The target was a flagellar FlbD family protein from Eubacteriales.

Target sequence: MVDFEIRKGEDFMIRVTGMDKKRFMLNADHIEKIEEMPETIITLTNGKKYIVLESIEDVRNSVLEYKHKIFTYDI

Starting antibody Fv, with heavy chain (HC) and light chain (LC) each numbered sequentially: VH: EVQLVQSGAEVKKPGSSVKVSCKASGYTFTSHEMHWVRQAPGQGLEWIGEIYPLSGKANYNQKFKDRATLTVDKSTSTAYMELSSLRSEDTAVYYCARMTPYWSPLVALDIWGQGTLVTVSS VL: DIQMTQSPSSVSASVGDRVTITCKASQGIGNNLAWYQQKPGKSPKLLIYAGGILQSGVPSRFSDSGSGTDFTLTISSLQPEDFATYFCQQGYTIEFTFGGGTKVEIK

Every structure and effect on binding described here was predicted by computer rather than measured.

Trial 1 combined HC S55D and HC P101L, and came out far behind the starting design in the prediction. HC Ser55 in CDR-H2 had hydrogen-bonded to target Asp58, and the backbone of HC Pro101 in CDR-H3 to target Arg15. The variant could not be placed reliably on the target, so its contacts were unknown. An aspartate facing another aspartate may have been repelled, and removing proline may have loosened CDR-H3, but the two effects could not be separated. Both swaps were dropped.

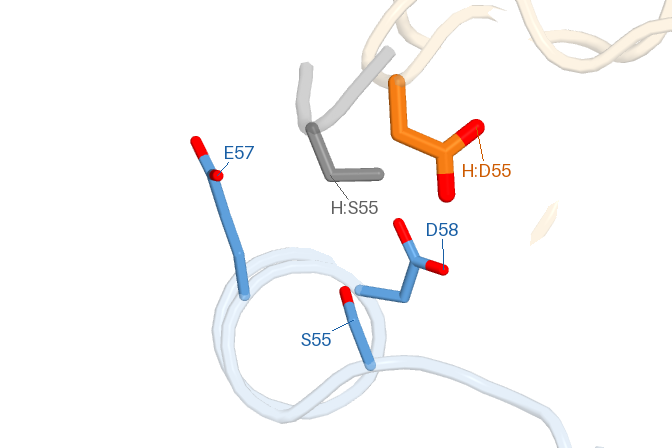
HC S55D near target Ser55, Glu57 and Asp58, with the old side chain in gray, the new one in orange and target residues in blue. Only one of the repeated predictions is pictured each time, with dashes for its possible hydrogen bonds; the discussion ignores those that don't recur across predictions.

Trial 2 paired HC S55W with HC K57R and ranked lower than the start. These CDR-H2 positions had formed hydrogen bonds to target Asp58 and the backbone of target Leu53, respectively. The modelled arrangement was again too uncertain to interpret. Larger side chains may have fitted poorly into these close polar contacts, though either swap could have been responsible.

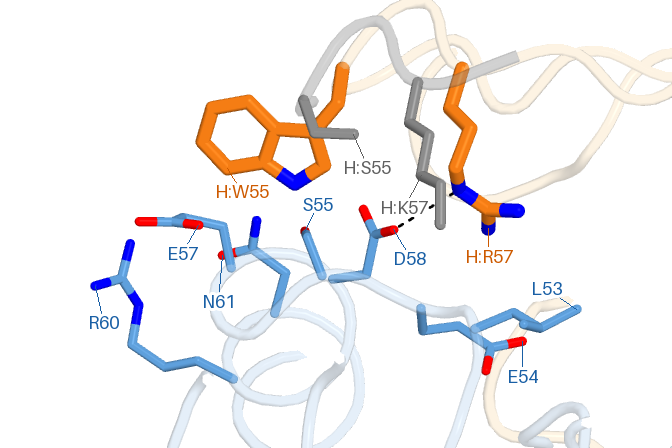
HC S55W and HC K57R with target Leu53, Glu54, Ser55, Glu57, Asp58, Arg60 and Asn61.

In trial 3, HC Y52F left the prediction about level. Phenylalanine kept the tyrosine's packing against target Glu54 and Asp58 but, lacking a hydroxyl, gave up the hydrogen bond to Glu54. Elsewhere, HC Met99 lost contact with target Arg23. The hydroxyl therefore seemed dispensable, and the start remained the best design so far.

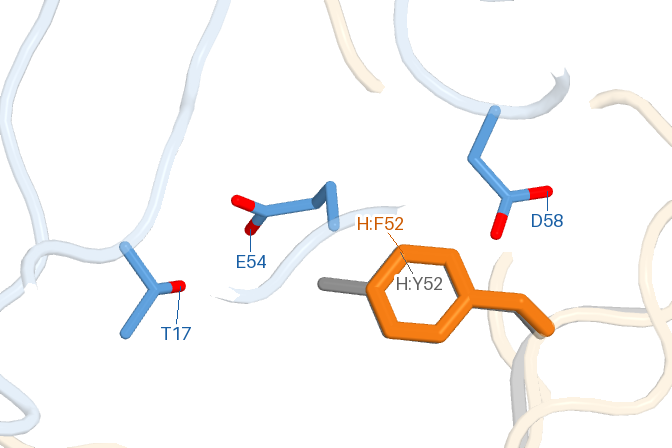
HC Y52F beside target Thr17, Glu54 and Asp58.

Trial 4 made the swap LC I94L in CDR-L3, and the modelled interface improved. Isoleucine had rested against target Thr17 and Lys21, sharing a main-chain hydrogen bond with the lysine. Leucine preserved the Lys21 contacts, lost the one with Thr17 and added a hydrogen bond from its backbone to target Arg23. Because leucine branches farther from the main chain, it may have let the loop settle more favorably against the target strand. This became the best design so far.

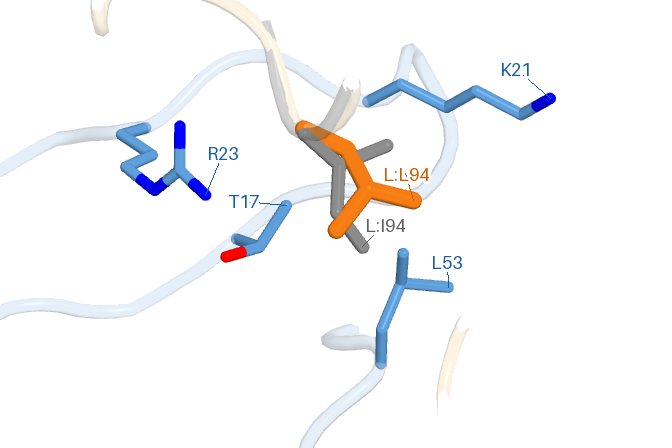
LC I94L among target Thr17, Lys21, Arg23 and Leu53.

HC M99D, in trial 5, was predicted to destabilize the complex. This CDR-H3 methionine had lain against target Arg15, and aspartate formed a salt bridge there instead. HC Glu33 also gained a salt bridge to Arg15, HC Val107 packed against it, and the HC Ser55 backbone bonded to target Asp58. However, the backbones of HC Pro101 and Ser104 lost their hydrogen bonds to Arg15. The new charge pairing apparently did not repay the lost packing and backbone bonds, and methionine stayed.

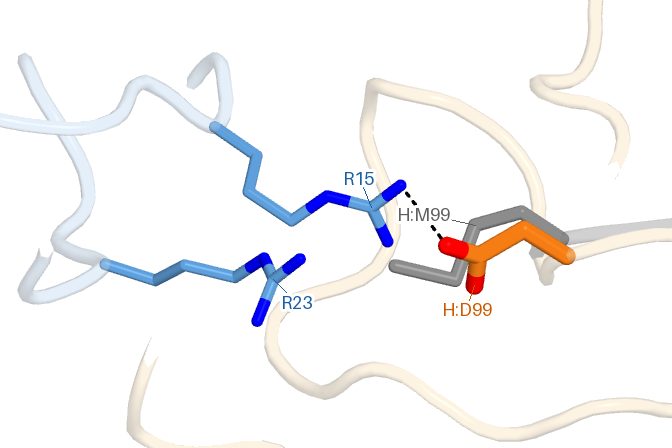
HC M99D with target Arg15 and Arg23.

Trial 6 introduced HC Y102N and LC Y92L, with a roughly neutral predicted effect. Like the tyrosine before it, HC Asn102 bonded main chain to main chain with target Arg15 and touched target Ser62, and it added a further hydrogen bond to Arg15. LC Leu92 retained the packing against target Lys22 and the backbone pairing with target Arg23. Neither ring appeared essential, although opposing effects could have cancelled. Neither swap was kept.

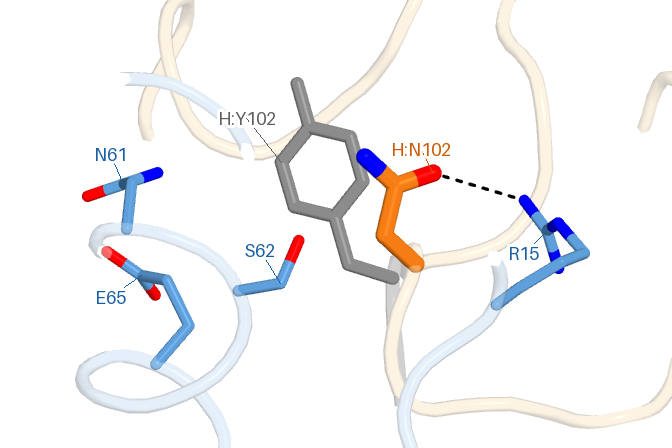
HC Y102N near target Arg15, Asn61, Ser62 and Glu65.

With LC F96W in trial 7, the modelled interface deteriorated sharply. The CDR-L3 phenylalanine had packed against target Arg23, whereas tryptophan only grazed it, and the LC Leu94 backbone lost its bond to the same arginine. The larger ring may have disturbed the surrounding loop, which could have mattered more than the lost packing itself.

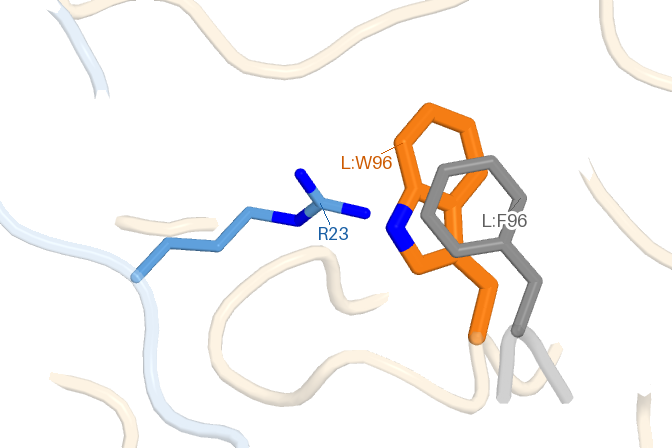
LC F96W and target Arg23.

Trial 8, HC Y102F, ranked alongside the best design so far and was not adopted. The main-chain bond to target Arg15 and the contact with target Ser62 both survived, while the HC Ser55 backbone gained a bond to target Asp58. As in trial 6, the contacts at this position did not seem to require tyrosine.

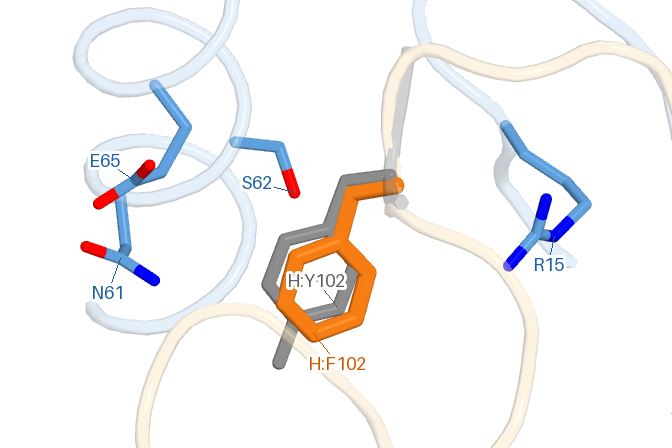
HC Y102F with target Arg15, Asn61, Ser62 and Glu65.

Trial 9 brought together HC M99W and LC Y92W, and the predicted effect was strongly negative. Each tryptophan kept its predecessor's contacts, HC Trp99 with target Arg15 and LC Trp92 with target Lys22 and Arg23. LC Glu95 even gained a salt bridge to target Lys21. Yet Arg23 lost its packing with HC Val107 and LC Phe96 and its bond to the LC Leu94 backbone. Added bulk plausibly distorted the arginine's surroundings, though neither swap was tested alone.

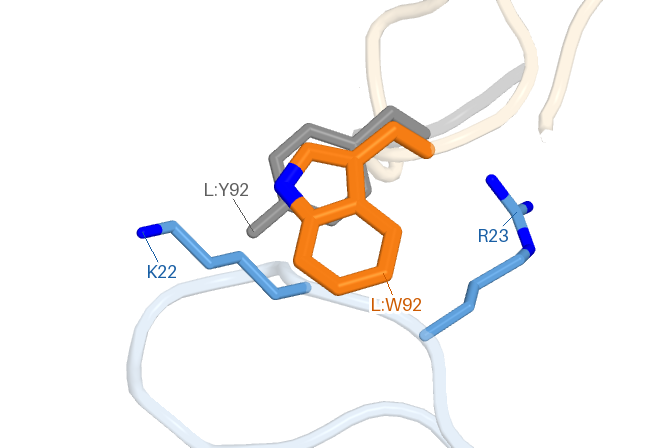
LC Y92W beside target Lys22 and Arg23.

In trial 10, HC W103Y came out ahead in the prediction. Tryptophan and tyrosine at this CDR-H3 position both lay against Glu65, Tyr66 and Lys69 on a target helix, and the variant gained a salt bridge between HC Glu33 and target Arg15. The smaller ring may have fitted more comfortably, but the local contacts did not explain the gain. The swap joined LC I94L in the best design so far.

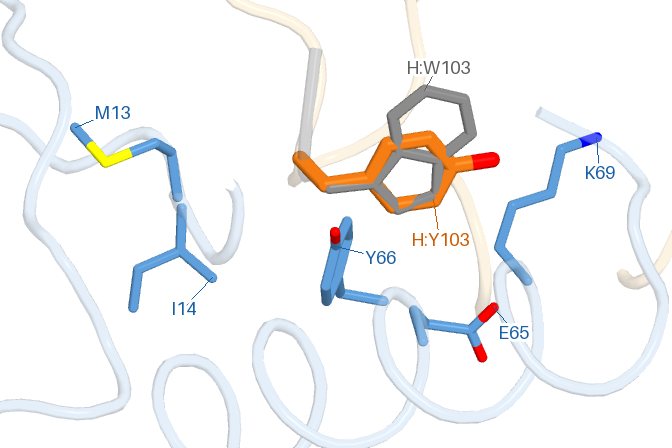
HC W103Y among target Met13, Ile14, Glu65, Tyr66 and Lys69.

Trial 11 combined HC Y102P with LC F96L and was predicted to stabilize the complex. HC Pro102 kept the main-chain bond to target Arg15 and the packing against target Ser62, and also reached target Glu65. Proline can still accept a hydrogen bond through its carbonyl, and its rigidity may have steadied CDR-H3. LC Leu96 made little contact with target Arg23, unlike the phenylalanine, which suggested that bulk had been the greater problem in trial 7. Credit could not be divided between the swaps, and both were carried forward.

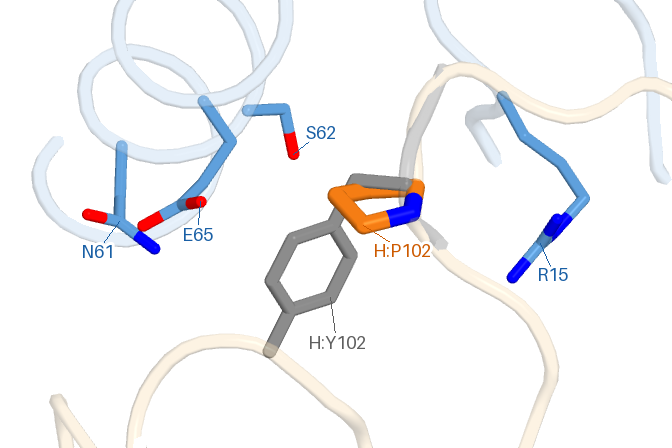
HC Y102P near target Arg15, Asn61, Ser62 and Glu65.

LC T93V, in trial 12, made no appreciable difference to the prediction. Valine kept the threonine's backbone hydrogen bond to target Arg23 and added packing against target Lys21 and Lys22. Touching such flexible side chains may have been worth little, and threonine was retained.

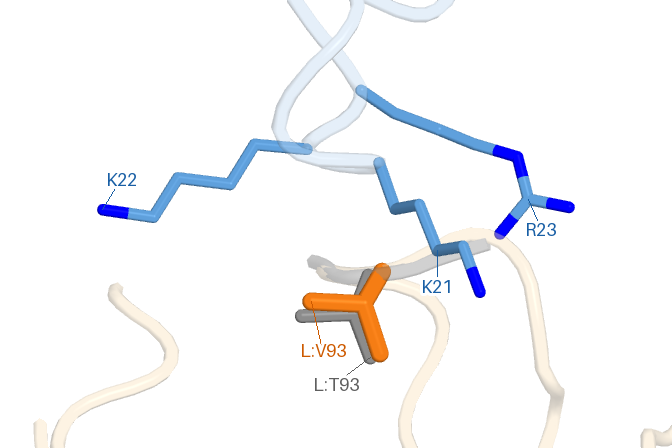
LC T93V with target Lys21, Lys22 and Arg23.

Trial 13 tested LC Y92N, which ranked about even with the best design so far. Asparagine gave up the tyrosine's packing against target Lys22 while preserving the backbone pairing with target Arg23. This suggested that the position contributed mainly through its main chain. The swap was set aside.

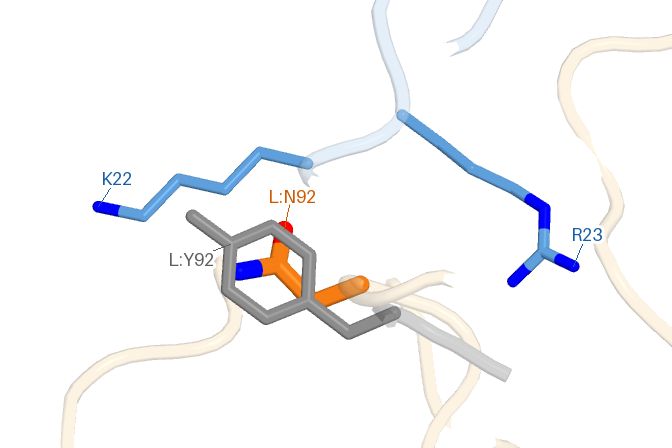
LC Y92N next to target Lys22 and Arg23.

Trial 14, HC L54R with HC V107W, came out behind in the prediction. HC Arg54 kept the leucine's packing against target Glu57 and Asn61 and added a hydrogen bond to the latter. HC Val107 in CDR-H3 had touched target Arg23, while tryptophan also spread onto target Arg15, Phe24 and Met25. HC Tyr103 additionally reached target Ile6. Against these gains, backbone bonds were lost from HC Ser104 to Arg15 and from LC Gly91 to Arg23. Those losses may have outweighed the broader contact, though neither swap could be singled out.

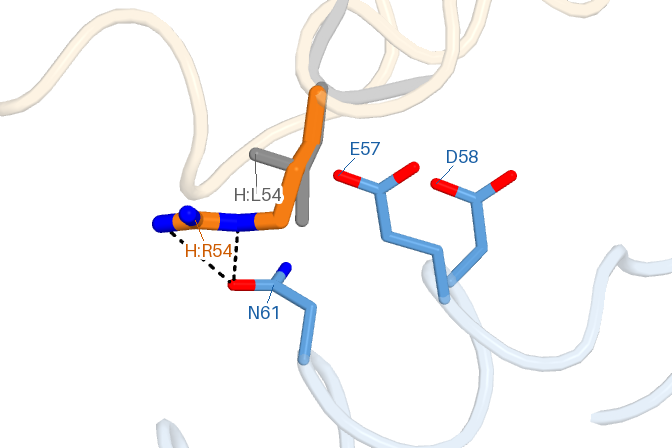
HC L54R beside target Glu57, Asp58 and Asn61.

In trial 15, LC T93D left the ranking essentially unchanged and was not kept. The backbone bond to target Arg23 persisted, aspartate formed a salt bridge with target Lys22, and LC Leu94 touched target Thr17. Surface salt bridges often yield little because both charges are already well solvated by water, which may have applied here.

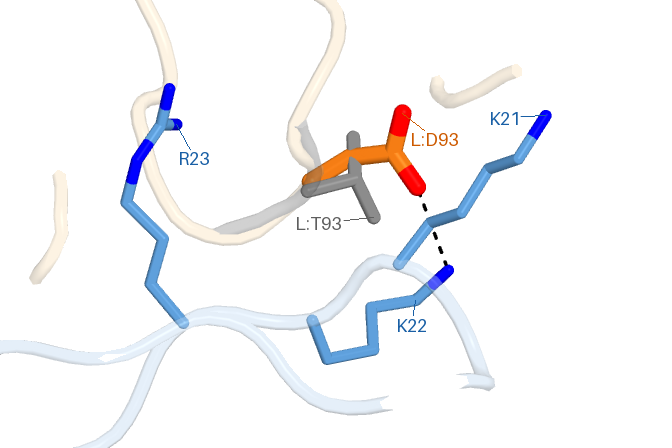
LC T93D near target Lys21, Lys22 and Arg23.

Trial 16 made the swap HC T100Y and ranked far lower than the best design so far. The backbone of this CDR-H3 threonine had bonded to target Arg15, but tyrosine found no consistent contact with the target. HC Pro102 lost its bond to Arg15 and its packing against target Ser62, and the HC Thr30 backbone lost its bond to target Asn61. The large ring probably displaced the loop, with effects reaching CDR-H1.

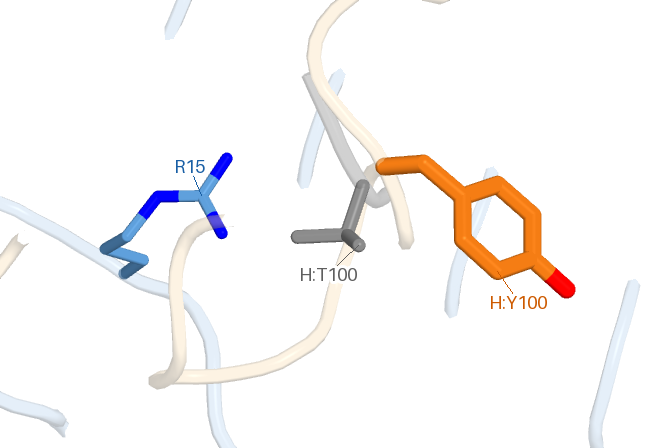
HC T100Y and target Arg15.

The best design overall came from trial 11. It carried HC Y102P, HC W103Y, LC I94L and LC F96L, and ranked far higher than the start, with a confidently predicted interface.

Final sequence: VH: EVQLVQSGAEVKKPGSSVKVSCKASGYTFTSHEMHWVRQAPGQGLEWIGEIYPLSGKANYNQKFKDRATLTVDKSTSTAYMELSSLRSEDTAVYYCARMTPPYSPLVALDIWGQGTLVTVSS VL: DIQMTQSPSSVSASVGDRVTITCKASQGIGNNLAWYQQKPGKSPKLLIYAGGILQSGVPSRFSDSGSGTDFTLTISSLQPEDFATYFCQQGYTLELTFGGGTKVEIK

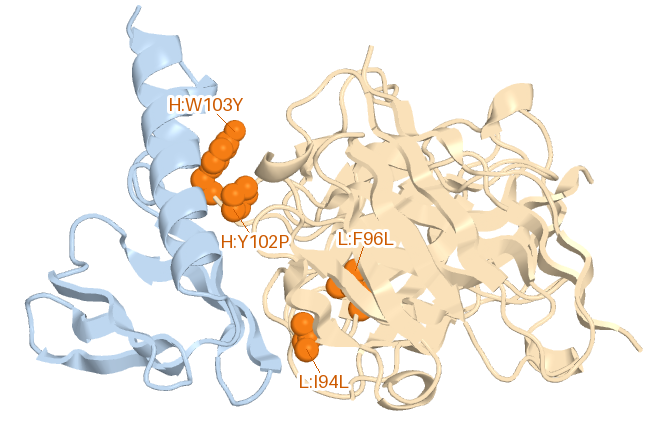
The whole final complex, with the target in pale blue, the binder in pale orange and side chains that differ from the start as orange spheres.

The predictions favored a binder that held target Arg15 and Arg23 through loop backbones. HC Thr100, Pro101, Pro102 and Ser104 bonded to Arg15, and LC residues 91 to 94 to Arg23, supported by salt bridges from HC Glu33 and HC Glu50, respectively. The preferred side chains nearby were modest in size or flexible: methionine at HC 99, threonine at HC 100, valine at HC 107, leucine at LC 94, and proline at HC 102 together with leucine at LC 96.

Along the target helix and its adjoining loop, the predictions favored tyrosine at HC 103 and accepted either tyrosine or phenylalanine at HC 52. They also supported keeping a small hydrogen-bonding serine at HC 55, although that evidence came only from paired swaps. LC 92 and 93 tolerated varied chemistry while their backbone bonds remained. The changes to avoid were aspartate at HC 99, probably aspartate at HC 55, and above all larger rings around the two target arginines: at HC 100 and LC 96, and possibly at HC 99 and 107. Extra contacts brought no predicted benefit when they came at the cost of backbone bonds to those arginines.